# Fitting a minibinder to a greasy, acidic site on a UPF0149 family protein

A surface that mixes exposed hydrophobic side chains with acidic ones poses a chemical problem: a binder has to cover the greasy parts without stripping water from charges it cannot pair. This site, on a UPF0149 family protein from a Gammaproteobacteria bacterium, spreads leucines and methionines among aspartates and glutamates, across both helices and loops.

Target sequence: MTPDYEKIQDILSYVQSPYTPEDCHGMLCAMLIVNNSLQCKRWLGEICTQNGEGESLEGDHHDTLCALYEHTKQELNDTLLNFTLLIPEEHNSLNARVTSLKKWCDGFLFGLALAGVKDLTHVPEDSMEILQDITTISQASEEEEEDEMNEVAYSDIVEYVRMGVLLINEEMHPMNRPQTIQ

The starting design is a helical minibinder of 92 residues: MSEELREYEEIIRELFEKYGDPAEFLKAIIRRFSDDPEIIEAKEENVERLGRLRKDLRLVRVFAINFFAAVGLEEYAYDLADLIVELIEESE

Modelled complex:
């Protein structure tokens, strides 16, 4: 299943989540990287906490969010490196996409904290360097980025974050797969 | 040390001597170790994207580890990826 940004956004609005799809996806990626046994309901509990306990996800909405969870889990460990960030598509303005990329990065950093990674000095050096760059991206002022941002620069930053996330995943969970082909 | 590993390392070294440019070297590796069009297409796109990131060696290593896992050589993936990165780094 290919994630649909607008469908996820509609569900989050319906349940009155304070998060955007990019927030939720960044958070999910970080939580899965730290704990690859993370259950979908744990992530759902974080992104839907603002609508109170009296409201719950309805069947189709729950299934859609869990499908995103399963898709993300599969993509993070895909040896073809098909993982992608859930951010608005190209028909959206560059400024909107840049803002969403920053939110994705904020969500990722928040997800690491939720999963118990609060001290960056204990992560591997390459991962720490990537996390510092992700932090810089999340905190960049919109005025400075508007002066220097173009489609090529944006695309390169997205690719850097994408590959950086895959690097962090590899360093946190080194490949230990049994050999299936001789 | 495994004899299979030494044979794979020799192949990689020979490809590096023939294809000194990092992007051509990585593409030659892809085509030498896989006949699967889906893997070749995906991995050659990985190489093009790495070129846009100035072939960051940290990211080249991630690419190589996952490539060898995809072609069934996960047992040797770290060793082969380390060799690839070493060859590129020493040439620069």

All structures and outcomes here are computed, not measured in a laboratory. Each mutant changes the binder and is compared with the reference, meaning the best design so far.

## Helix 4 and the target's helical face

Should L59→V count as a predicted downgrade from the starting design?

Result: Yes, a large one. Binder L59 rests against target M163 and L167, and with valine the complex has no reliable predicted arrangement. Valine is shorter and branches close to the backbone, so it may fail to reach this hydrophobic patch.

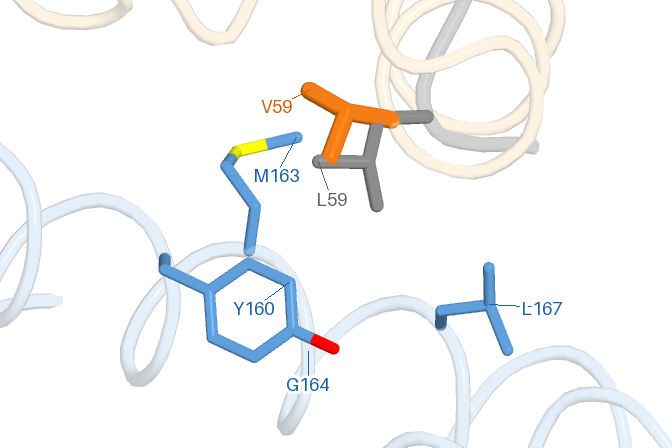
L59→V near target Y160, M163 and L167, with the old side chain in gray, the new one in orange and target residues in blue. These views use one predicted model apiece and draw its polar contacts as dashes; only those that persist from model to model count as bonds in the text.

## Helix 3 and the loop after it

Suppose we swap in R49→Q. Would predicted binding improve?

Result: No, it falls sharply. Binder R49 forms a salt bridge with target E159, although it also lies near the like charge of target R162. The glutamine mutant cannot be placed with confidence, which suggests that the salt bridge is worth more than any relief from repulsion.

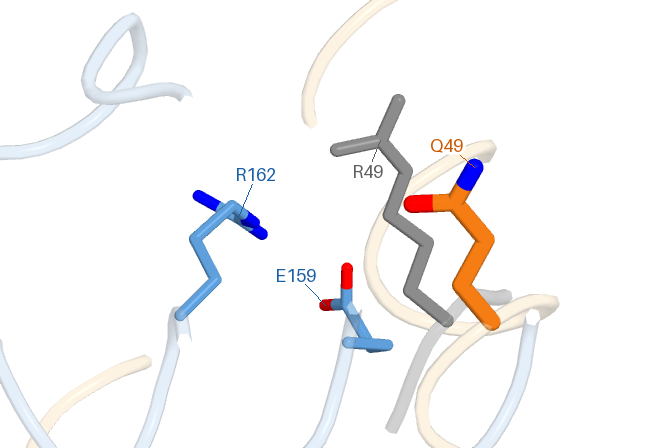
R49→Q beside target E159 and R162.

What is the computed verdict on I39→F?

Result: Strongly detrimental. Binder I39 only grazes L80 in a target loop, yet phenylalanine leaves the binding mode uncertain. So slight a contact does not explain the loss.

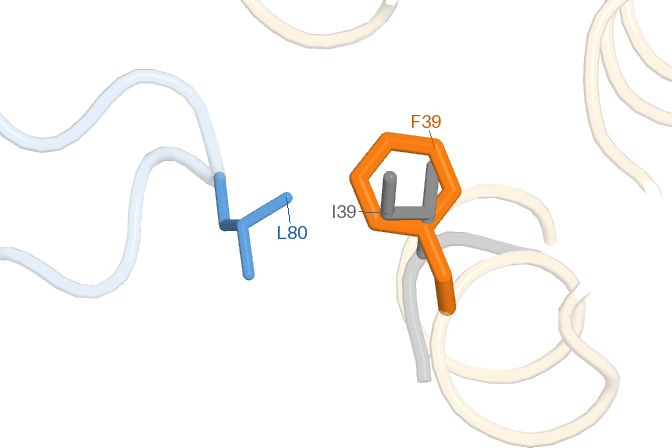
I39→F laid onto the reference's pose, with target L80.

Is the target expected to be bound less tightly after R52→H?

Result: No, about equally tightly, and the reference stays. From its loop, binder R52 makes a hydrogen bond to target S155 and a salt bridge to D156, whereas histidine simply leans on D156. Elsewhere, binder R49, L50 and L59 gain contacts with target R162, M163 and Y160 respectively, while L59 leaves target L167. The new packing may offset the lost polar bonds.

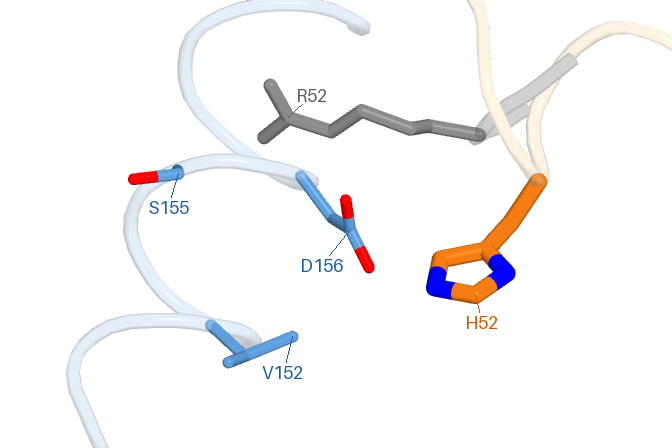
R52→H with target V152, S155 and D156.

## Helix 5 and the target's C-terminal loop

Is Y78→W predicted to be a step down from the reference?

Result: Yes, a steep one. Binder Y78 lies against target E170 and hydrogen-bonds both to it and to the backbone of target M175. No dependable complex emerges with tryptophan, probably because the larger ring, lacking a hydroxyl, cannot reproduce those bonds.

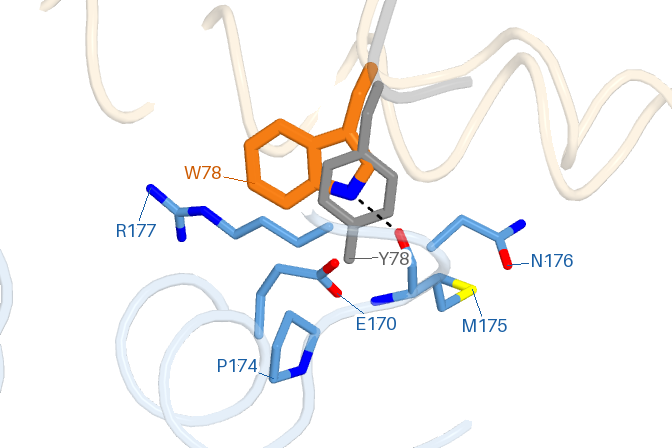
Y78→W beside target E170, P174, M175 and N176.

## Where helices 3 and 4 meet the target

Suppose we make I39→A. Would that be a predicted upgrade?

Result: No, a major downgrade. Alanine removes most of the side chain that brushes target L80, and the binder's placement becomes uncertain. Since both larger and smaller residues fare badly, isoleucine may be supporting the binder's own structure.

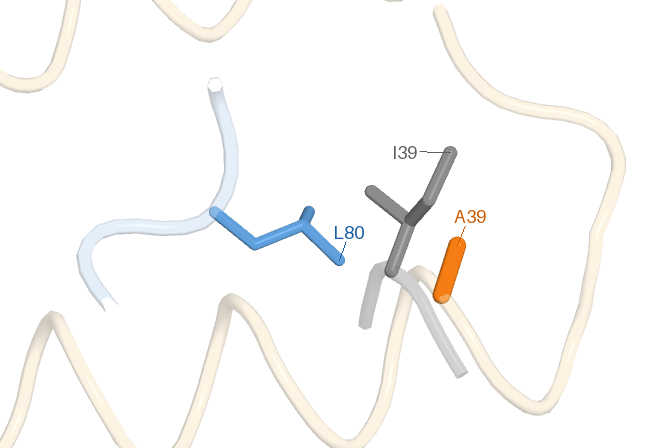
I39→A next to target L80.

What is the predicted verdict on L59→R?

Result: Highly detrimental. A charged side chain replaces the leucine that meets target M163 and L167, and no convincing docking results. Together with the valine mutant, this suggests that the patch needs both hydrophobic character and enough reach.

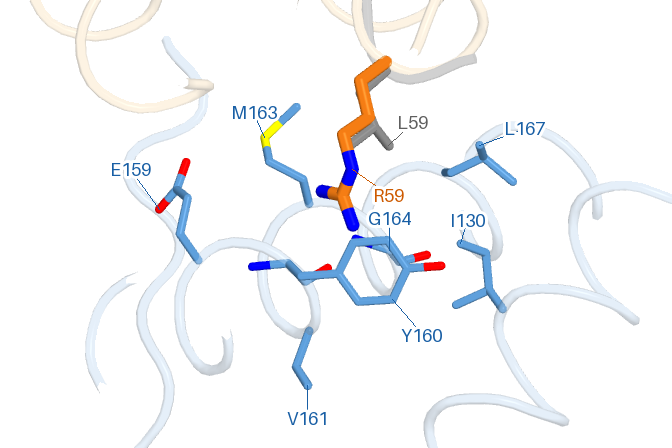
L59→R laid onto the reference's pose, among target I130, E159, Y160, M163 and L167.

Will modelled binding be weaker after N66→D?

Result: Yes, much weaker. Binder N66 touches target T79 and L81. Aspartate keeps only L81 and puts a negative charge near target E170, a likely source of repulsion. The salt bridge from binder R49 to target E159 also disappears, as does the contact of binder L59 with target L167, though binder L50 gains target M163.

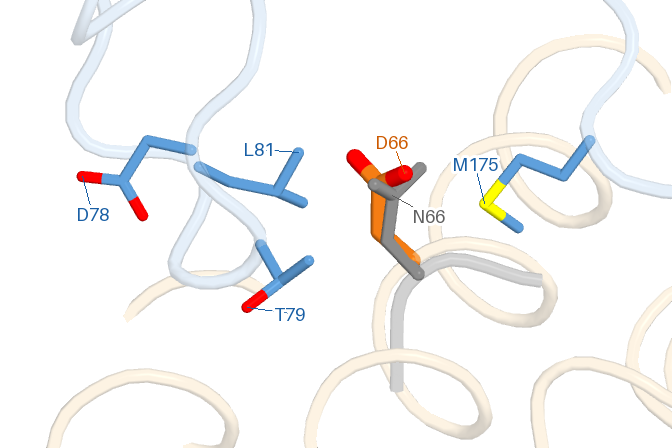
N66→D with target D78, T79, L81 and M175.

Should we regard N46→S as a computed downgrade?

Result: Yes, a severe one. Binder N46 sits against target L81, while the serine mutant has no well-defined binding mode. Serine is also polar, but may be too short to maintain that contact.

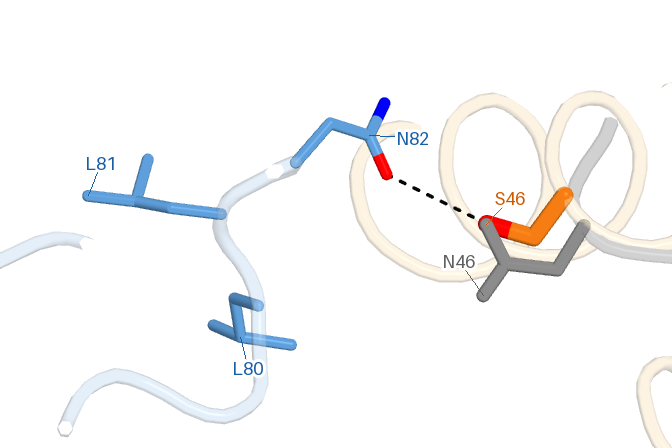
N46→S beside target L80, L81 and N82.

Suppose I39→M goes in. Would we expect better binding?

Result: No, predicted binding is far worse. Methionine keeps the position near target L80 hydrophobic, yet the complex cannot be modelled reliably. Like phenylalanine and alanine, it lacks isoleucine's branch near the backbone, so shape may matter here, although the target contacts do not show why.

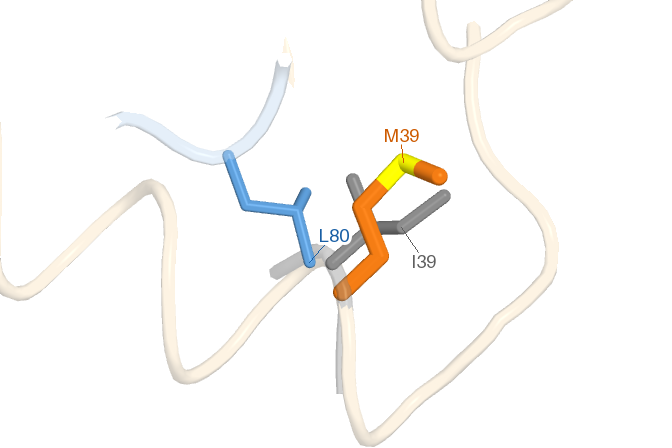
I39→M next to target L80.

What is the modelled verdict on N66→Y?

Result: Beneficial, and this mutant becomes the reference. Tyrosine keeps asparagine's contacts with target T79 and L81 and extends to target E170 and M175. A large, uncharged ring plausibly spans the gap between the two target loops, which asparagine and aspartate are too short to do. Meanwhile, binder L50 gains target M163, and binder R49 and L59 lose their packing against target E159 and L167 respectively.

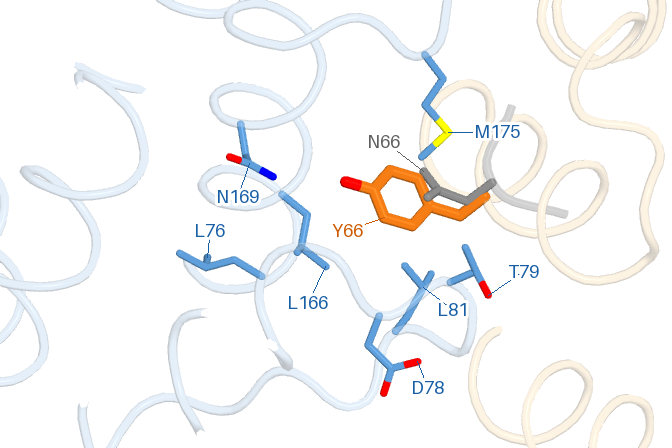
N66→Y among target T79, L81, L166, N169 and M175.

## Helix 5 at the rim

With Y66 in place, is the target predicted to be held less tightly after E74→D?

Result: No, about as tightly, so E74 stays. Binder E74 has no consistent partner on the target, and aspartate only skims target R177. Shortening a peripheral side chain while keeping its charge appears to matter little.

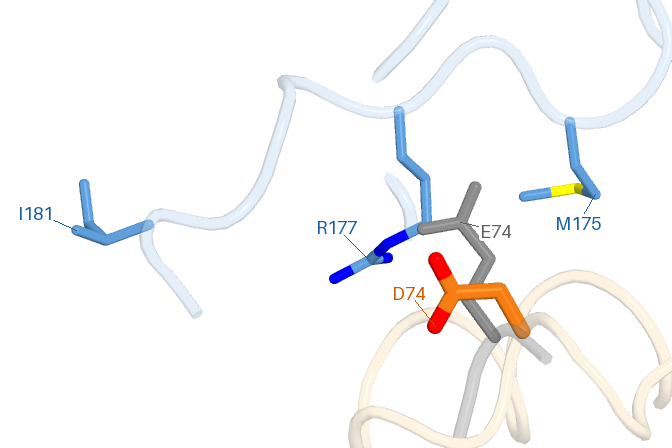
E74→D with target M175, R177 and I181.

## Along helix 3 and its adjoining loop

Does K43→M amount to a predicted downgrade from the reference?

Result: No, an upgrade, and it is carried forward with Y66. Binder K43 contacts target L80 and hydrogen-bonds to the backbone of target T79. Methionine gives up that bond but lies against both L80 and L81. Binder E38 and I39 also settle onto target L80, and binder N46 gains a hydrogen bond to target R162. An uncharged, flexible side chain seems to seat the helix more snugly on the leucine pair.

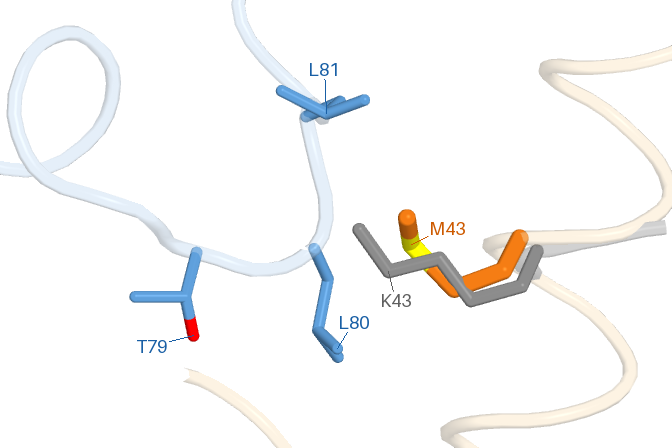
K43→M beside target T79, L80 and L81.

Suppose we add R52→Q. Would computed binding get stronger?

Result: No, it is more of a wash, and R52 is kept. Glutamine loses the salt bridge to target D156 and finds no lasting contact of its own, while binder V62 picks up target E170. As with histidine, the outcome suggests that this salt bridge is dispensable.

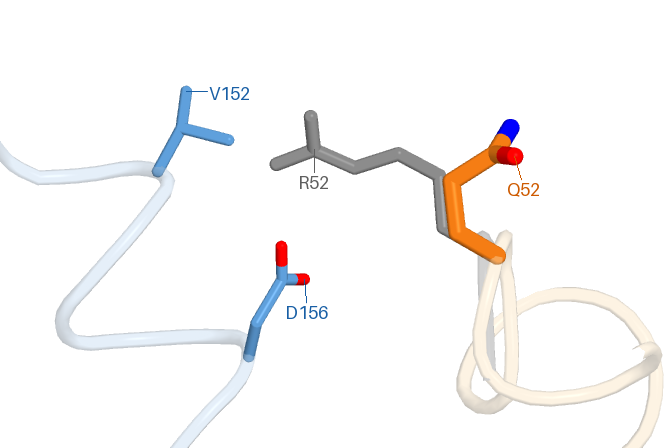
R52→Q near target V152 and D156.

What verdict do the predictions give E38→R?

Result: Neutral, so the reference is unchanged. Glutamate and arginine both rest against target L80. That contact probably uses the hydrocarbon stem of either side chain, which would explain why reversing the charge has little effect.

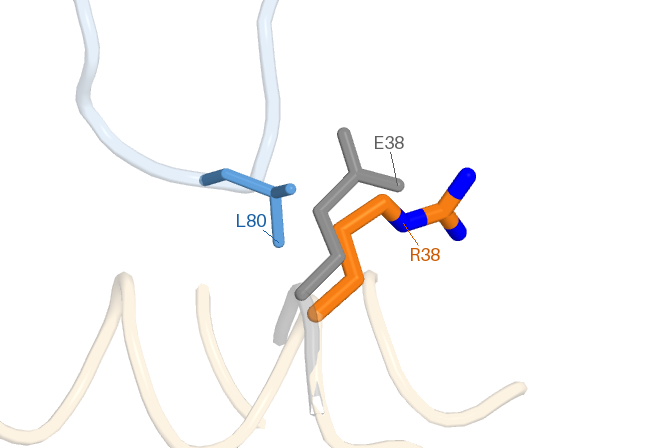
E38→R next to target L80.

## The whole interface

The best design is N66→Y + K43→M. It is predicted to bind far better than the starting design, and its interface is modelled with confidence.

Final sequence: MSEELREYEEIIRELFEKYGDPAEFLKAIIRRFSDDPEIIEAMEENVERLGRLRKDLRLVRVFAIYFFAAVGLEEYAYDLADLIVELIEESE

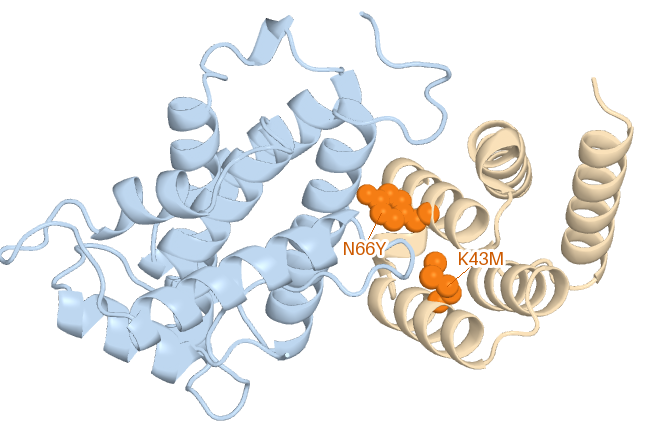
The final complex, with the target in pale blue, the binder in pale orange and the changed side chains, M43 and Y66, as orange spheres.

The predictions favor uncharged side chains long enough to cover the target's hydrophobic loop residues. Methionine at binder position 43 covers target L80 and L81. Tyrosine at binder position 66 reaches from target T79 and L81 to E170 and M175, and in the final model it also contacts target L166 and hydrogen-bonds to its backbone. Aspartate there, close to target E170, is strongly disfavored.

They also favor keeping several binder residues: hydrophobic L59 against target M163, positive R49 opposite target E159, Y78 with its hydrogen bonds to target E170 and the M175 backbone, N46 beside target L81, and branched I39 beside target L80. The changes to avoid are a shorter or charged residue at 59, loss of the charge at 49, tryptophan at 78, serine at 46 and any of the tested replacements at 39. Because those mutants give no trustworthy structure, the reasons remain inferences.

Binder positions 38, 52 and 74 tolerate the mutations tried without a clear predicted gain. On this target, the modelled improvements come from extending the packing over the loops while leaving those sensitive residues in place.